The target was a cadherin-like domain-containing protein from Shewanella.

Target sequence: SDIDSTLSVVSFTVNSNTVTAGTTVALEGGSLIINADGSYTFTPNANWNGQVPVITYTTNTGSTATLTINITPVDDPSVLVN

Starting nanobody, numbered sequentially along the chain: QVQLQESGGGLVQPGGSLRLSCAASGYTISDYDHNWVRQAPGEGREWVSGIVPRGNVTYYADSVKGRFTIARDNVKNTLYLLMDSLKSDDTAVYYCARSDVASFGLSAFDYWGQGTQVTVSS

Co-folded model of the target and the binder:
Amino acid sequence: SDIDSTLSVVSFTVNSNTVTAGTTVALEGGSLIINADGSYTFTPNANWNGQVPVITYTTNTGSTATLTINITPVDDPSVLVN
Amino acid sequence: QVQLQESGGGLVQPGGSLRLSCAASGYTISDYDHNWVRQAPGEGREWVSGIVPRGNVTYYADSVKGRFTIARDNVKNTLYLLMDSLKSDDTAVYYCARSDVASFGLSAFDYWGQGTQVTVSS
Repeated sequence: SDIDSTLSVVSFTVNSNTVTAGTTVALEGGSLIINADGSYTFTPNANWNGQVPVITYTTNTGSTATLTINITPVDDPSVLVN
Repeated sequence: QVQLQESGGGLVQPGGSLRLSCAASGYTISDYDHNWVRQAPGEGREWVSGIVPRGNVTYYADSVKGRFTIARDNVKNTLYLLMDSLKSDDTAVYYCARSDVASFGLSAFDYWGQGTQVTVSS
């Protein structure tokens, strides 16, 4: 509830590197941006299949939380259920 | 018309597993971001997980990482949440929601289902 009201992301940290929300961070496996409104984009590098480091973000109230990103090697996981 | 309909909720014991479904109609599920959000009794809504339109990147809140998996079947136009190692803290109404962008901010979600109840109790 808090992210969808007056709460906003101020900064995020990955690999001990803290940047302001809205900054694109280059990682071994791709690029990451987390915006103040809570939107985010992770763009994987082609043929990369490692693990994305844990991301910690900080809100305008000083609270922190983590975001976990998983990458699959397939482009369309349409048959994941049975 | 765009509609989302959740199903698969129920009563389950701690440590158990459950699969939630969200049938999408009126649009192609692979064109949008999708999310699961939950609301425990007396609590606000909490974003749980998201999947990008291409389906190759999934996102999880800390409270569910390693236990929940978001998945999708594009042929059935259906979103899923596979829940393992369930705890009493997971008791909530679970909603699926659509957005144009990946986000854990709930204001970005334009269409919501009506919810399905998950109750974890011994």

All structures and effects on binding were computed, not measured.

Step 1 combined the binder mutations Asn56Asp and Phe104Gly. Asn56 in CDR2 made a backbone hydrogen bond with target Thr72, while Phe104 in CDR3 lay against target Ile3, Val9, Ile34, Gly38, Tyr40, Tyr57 and Leu67. The variant was a poorer predicted binder than the starting nanobody, which remained the parent sequence. It could not be placed reliably, plausibly because glycine left a hydrophobic patch uncovered.

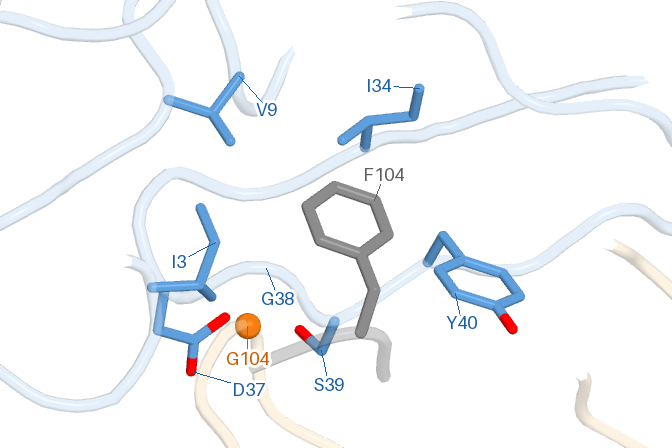
Phe104Gly overlaid on the parent's pose, with the old residue gray, the new one orange and target residues, including Val9, Ile34 and Tyr40, blue. The close-ups each come from a single predicted structure, whose polar contacts are dashed; the description keeps to bonds found in a majority of the models.

Step 2 paired Asn56Ala with Val57Tyr, replacing a valine that touched target Pro44 and Ile71. The result was a poorer predicted binder. Its placement was uncertain; tyrosine may have been too bulky, although Asn56Ala could also have contributed.

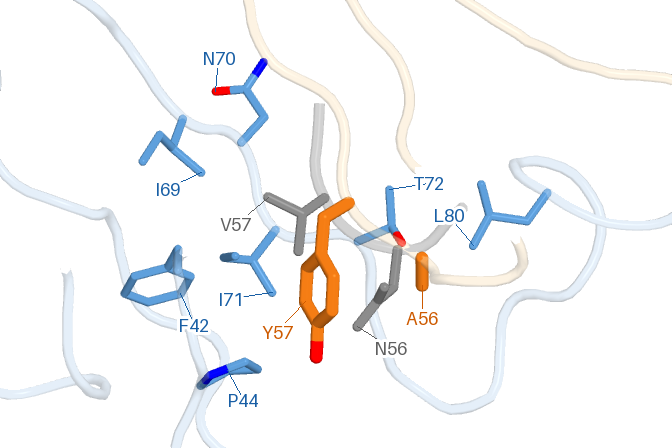
Asn56Ala and Val57Tyr near target Phe42, Pro44, Ile71 and Thr72.

Step 3 introduced Ala102Pro and Gly105Phe into CDR3. Ala102 shared a backbone hydrogen bond with target Tyr40, and Gly105 only grazed target Ile3, Asp37 and Gly38. Predicted binding was essentially unchanged, and neither mutation was kept. Pro102 preserved the bond and Phe105 contacted target Leu7, Ser8, Val9, Asp37 and Gly38, but binder Ser103 lost its packing against target Ser39, perhaps offsetting the gain.

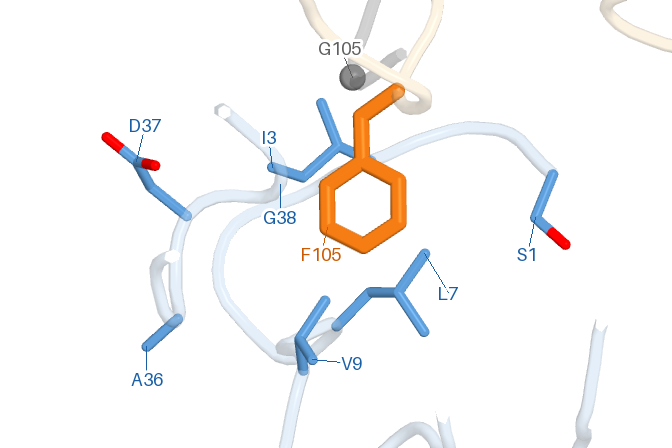
Gly105Phe near target Leu7, Val9, Asp37 and Gly38.

Step 4 tested Arg54Tyr and Ala102Ile. Arg54 in CDR2 formed a salt bridge with target Asp75, and Ala102 rested against target Tyr40. This pair gave a poorer predicted binder with no dependable pose. A β-branched side chain at binder position 102 may have disturbed the backbone pairing.

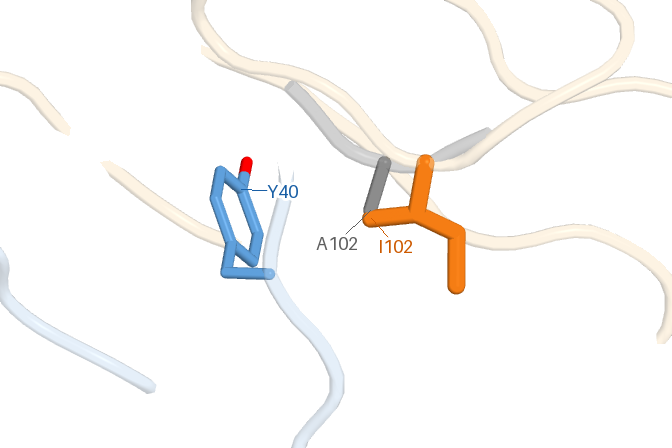
Ala102Ile overlaid on the parent's pose beside target Tyr40.

Step 5 made Phe104Met, on the target's hydrophobic patch, and Ser107Tyr, at a CDR3 position without steady contact. The variant was a poorer predicted binder, and its contacts were unresolved. Flexible methionine may have fitted the patch less well, or the added tyrosine may have hindered the loop.

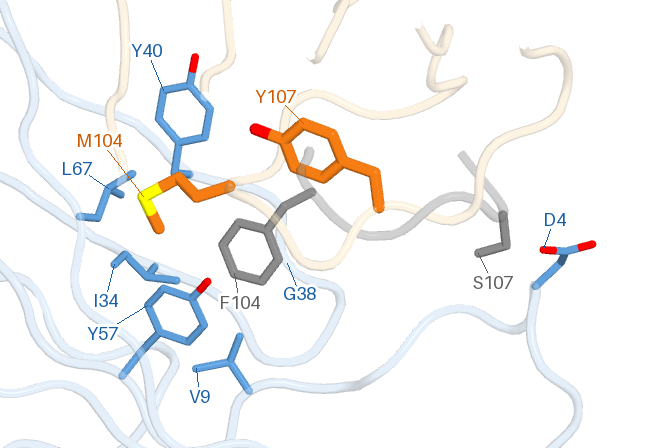
Phe104Met and Ser107Tyr with target Asp4, Val9, Ile34, Tyr40 and Tyr57.

In step 6, Arg54Asn and Ala102Trp replaced the residues facing target Asp75 and Tyr40. A poorer predicted binder resulted, without a well-defined complex. Crowding by tryptophan was a possible cause, but its effect was not isolated.

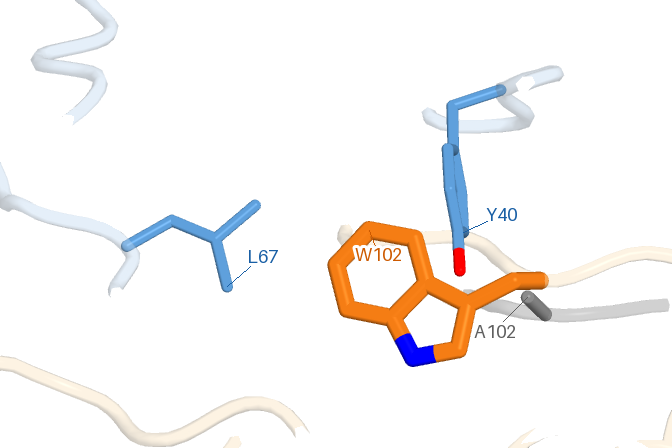
Ala102Trp near target Tyr40 and Leu67.

Step 7 joined Val101Ile, at a residue in marginal contact with target Ser39, to Phe104Tyr on the hydrophobic patch. This variant was a poorer predicted binder. No reliable pose emerged; the added hydroxyl may have been costly to bury among nonpolar side chains.

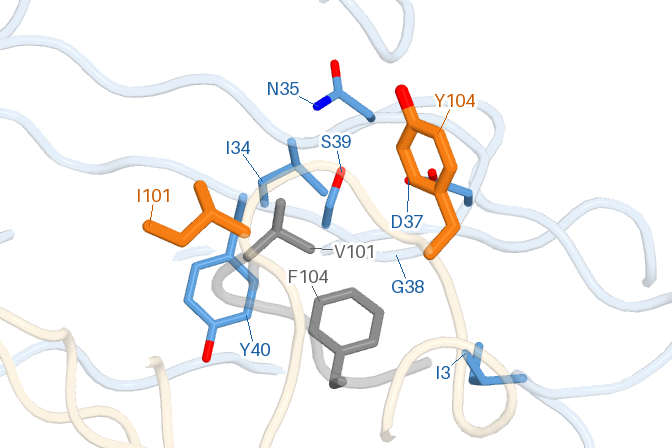
Phe104Tyr and Val101Ile overlaid on the parent's pose near target Ile34, Gly38, Ser39 and Tyr40.

Step 8 made Gly55Ser and Leu106Thr. Gly55 lightly brushed target Thr72 and Asp75, as Leu106 did target Ile3. The mutations produced a poorer predicted binder of uncertain orientation. Such faint contacts did not explain the loss, which may have reflected altered loop conformations.

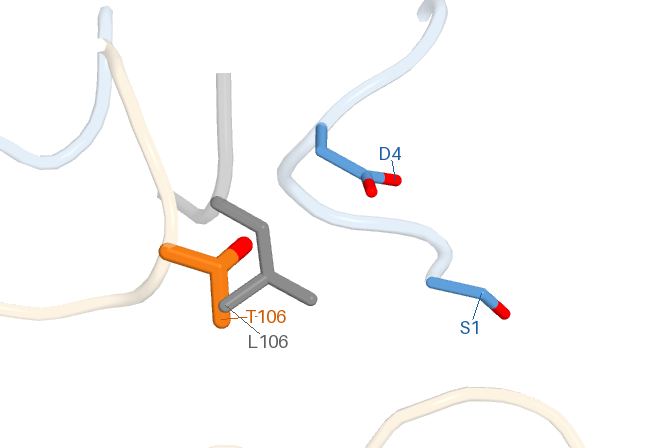
Leu106Thr overlaid on the parent's pose near target Ser1 and Asp4.

Step 9 tested Arg54Gly and Ala102Gln, opposite target Asp75 and Tyr40. The variant was a comparable predicted binder and was not retained. Gly54 made no steady contact, Gln102 preserved the interactions with target Tyr40, and binder Asn56 reached target Val74. The salt bridge thus appeared dispensable, suggesting that its loss alone did not explain steps 4 and 6.

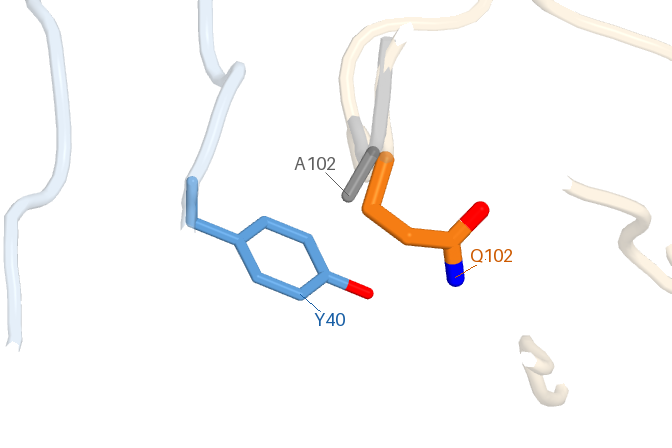
Ala102Gln beside target Tyr40.

Step 10 introduced Leu106Val and Ser107Asp, where leucine skimmed target Ile3 and serine had no stable partner. Predicted binding stayed about level, so the parent sequence stood. Asp107 touched target Asp4 and hydrogen-bonded to the backbone of target Ser5. Binder Val57 gained contact with target Phe42, while binder Arg54 lost its packing against target Asp75. Polar contacts near the target's N-terminus may have been worth little.

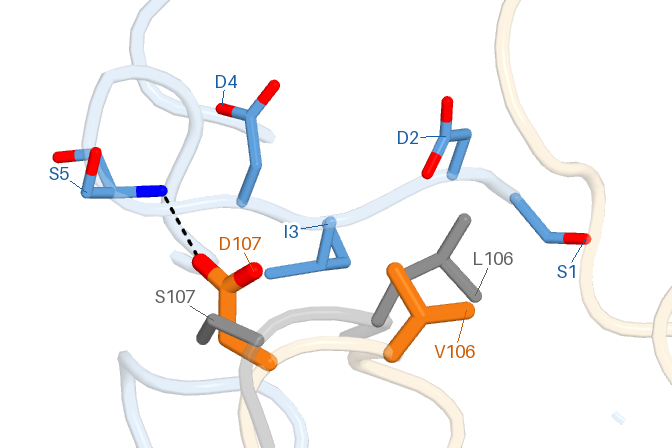
Ser107Asp and Leu106Val alongside target Ser1 to Ser5.

Step 11 combined Ala102Gln, beside target Tyr40, with Phe104Leu on the hydrophobic patch. The variant was a better predicted binder and became the parent sequence. Both residues kept their backbone bonds, Gln102 with target Tyr40 and Leu104 with target Gly38, but leucine contacted only target Gly38, Tyr40 and Tyr57. Binder Arg72 gained a salt bridge to target Asp76, while binder Ser103 lost its contacts with target Gly38 and Ser39. A compact, branched side chain may have seated the loop more comfortably, although neither mutation was tested alone.

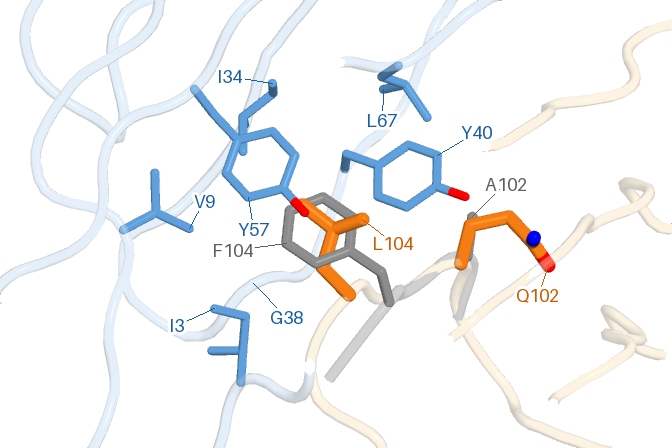
Phe104Leu and Ala102Gln with target Ile34, Gly38, Tyr40 and Tyr57.

Step 12 made Val57Ile and Asp100Glu. Val57 now lay against target Phe42 and Pro44, whereas Asp100 had no consistent contact. The variant was neither a better nor a poorer predicted binder and was set aside. Ile57 kept the same partners and Glu100 found none, as might be expected of conservative mutations. Binder Arg72 and Asn74 lost their bonds to target Asp76 without evident cost.

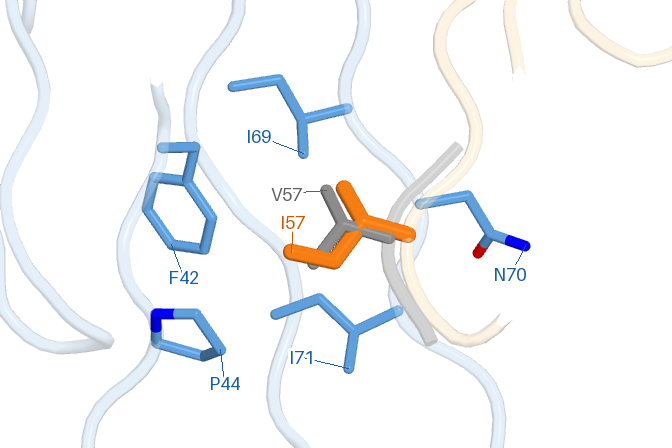
Val57Ile near target Phe42, Pro44 and Ile71.

Step 13 tested Tyr59Val and Leu106Lys. Tyr59 in CDR2 touched target Tyr40, Phe42, Leu67 and Ile69 and hydrogen-bonded to the Phe42 backbone; the Leu106 backbone now bonded to target Asp2 and Ile3. The outcome was a far poorer predicted binder that could not be positioned with confidence. Valine was probably too short to bridge the target strands as tyrosine had, though lysine may have added to the loss.

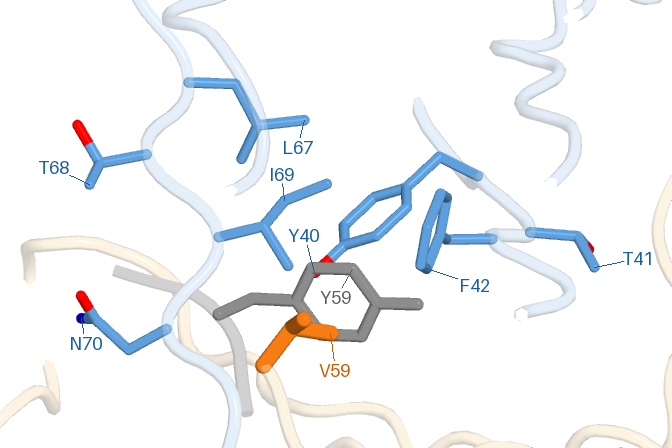
Tyr59Val near target Tyr40, Phe42, Leu67 and Ile69.

Step 14 altered the same contact residues with Tyr59Gln and Leu106Glu. This was a much poorer predicted binder, with no trustworthy pose. Because opposite charges at binder position 106 fared alike, the likely cause was loss of the aromatic ring, loss of the nonpolar leucine, or both.

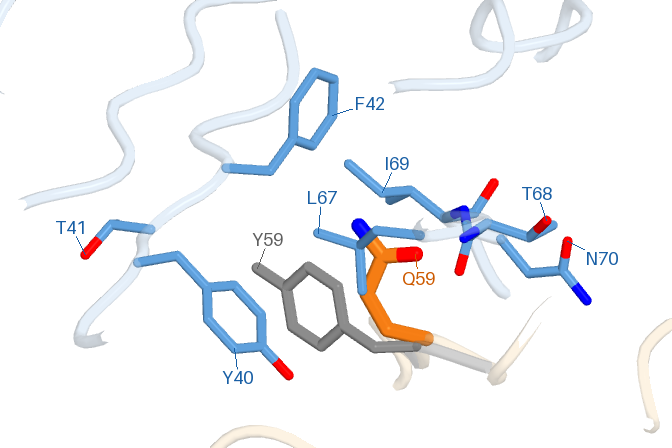
Tyr59Gln overlaid on the parent's pose near target Tyr40, Phe42, Leu67 and Ile69.

In step 15, Val57Asp and Tyr59Asp replaced the side chains covering target Pro44, Phe42, Tyr40, Leu67 and Ile69. They yielded a far poorer predicted binder. The complex was ill-defined, presumably because burying carboxylates against this largely nonpolar surface would strip their water without supplying a countercharge.

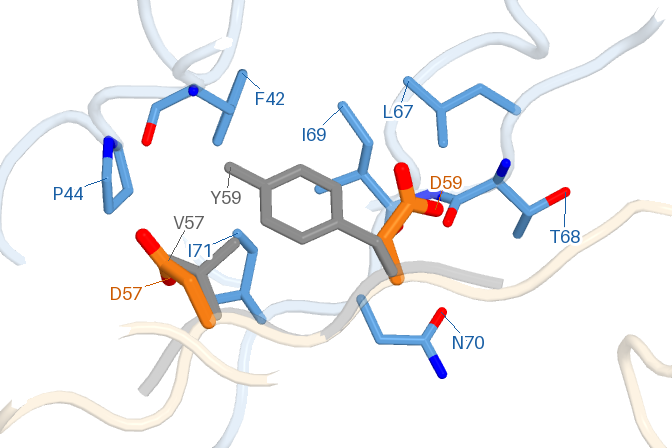
Tyr59Asp and Val57Asp overlaid on the parent's pose near target Phe42, Pro44, Leu67 and Ile69.

Step 16 paired Asp33Asn, at a CDR1 position lacking steady contact, with Gly105Phe, where glycine grazed target Asp2, Ile3 and Gly38. A better predicted binder resulted, and both mutations were carried forward. Asn33 remained unengaged, while Phe105 covered target Leu7, Ser8, Val9, Asp37 and Gly38. The binder's bonds to target Asp76 disappeared, as did Leu104's packing against target Gly38. The new ring plausibly helped by spanning two target loops, but given the neutral step 3, the gain may have depended on binder Gln102, Leu104 or Asn33.

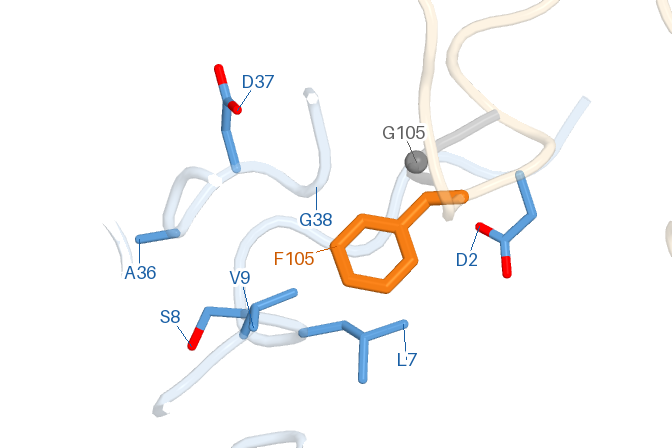
Gly105Phe with target Leu7, Ser8, Val9, Asp37 and Gly38.

Step 17 made the reversions Gln102Ala and Phe105Gly, replacing the residue paired with target Tyr40 and the ring spanning those loops. The variant was a much poorer predicted binder than the parent sequence and had no reliable placement. Binder Leu104 and Asn33 were both still present, so they appeared to need support from Phe105, Gln102 or both.

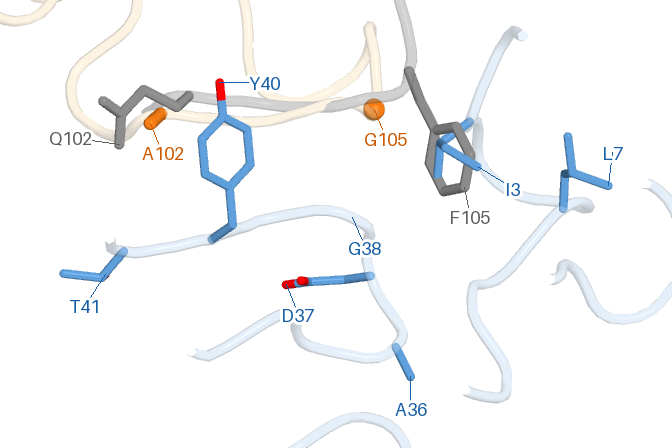
Phe105Gly and Gln102Ala near target Leu7, Asp37, Gly38 and Tyr40.

Step 18 introduced Val57Ile and Thr58Ser. Val57 touched target Phe42 and Pro44, and Thr58 shared a backbone hydrogen bond with target Asn70. The variant was a better predicted binder and became the parent sequence. Both new residues kept those interactions, while binder Tyr59 lost its packing against target Phe42. The contacts did not explain the gain, and Val57Ile had brought none alongside Asp100Glu in step 12.

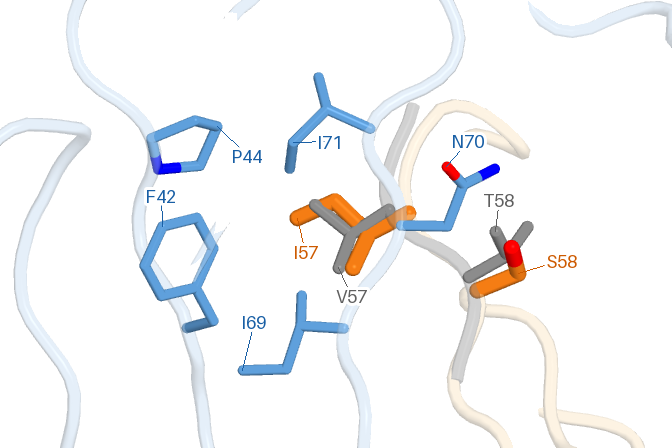
Val57Ile and Thr58Ser near target Phe42, Pro44 and Asn70.

The best design overall came from step 18 and carried Asp33Asn, Val57Ile, Thr58Ser, Ala102Gln, Phe104Leu and Gly105Phe. It was a far better predicted binder than the starting nanobody, with a confidently modelled interface.

Final sequence: QVQLQESGGGLVQPGGSLRLSCAASGYTISDYNHNWVRQAPGEGREWVSGIVPRGNISYYADSVKGRFTIARDNVKNTLYLLMDSLKSDDTAVYYCARSDVQSLFLSAFDYWGQGTQVTVSS

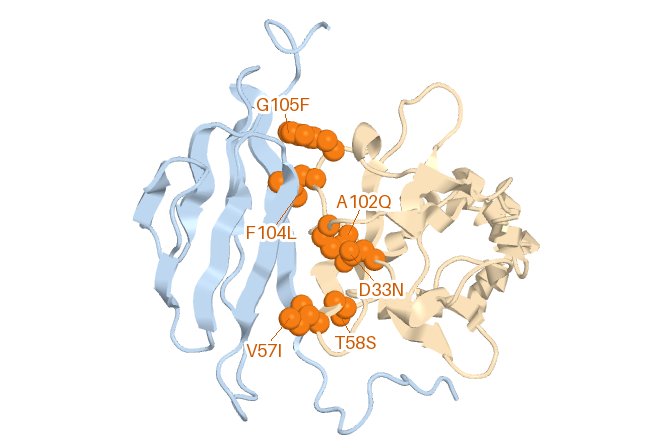
The final complex, with the target pale blue, the binder pale orange and side chains differing from the start as orange spheres.

Overall, the predictions favored backbone pairing along two target strands, reinforced by hydrophobic side chains. Binder residues 56, 58 and 60 paired with target Thr72, Asn70 and Thr68, and binder residues 102 and 104 with target Tyr40 and Gly38. In the binder framework, Trp47, Asp62 and Lys65 met target Leu67, Thr66 and Thr68, while Tyr80 and Leu82 met target Val81.

The favored binder had valine or isoleucine at 57, serine at 58 alongside Ile57, and tyrosine at 59 against target Tyr40, Leu67 and Ile69. Its CDR3 combined glutamine at 102, leucine at 104 against target Tyr40 and Tyr57, and phenylalanine at 105 across the adjacent target loops. Salt bridges to target Asp75 and Asp76 appeared optional. With the caveat that every mutation was tested in a pair, the predictions favored avoiding replacement of binder Gly55, Asn56 or Tyr59; tyrosine or aspartate at 57; isoleucine or tryptophan at 102; glycine, methionine or tyrosine at 104; and polar or charged residues at 106.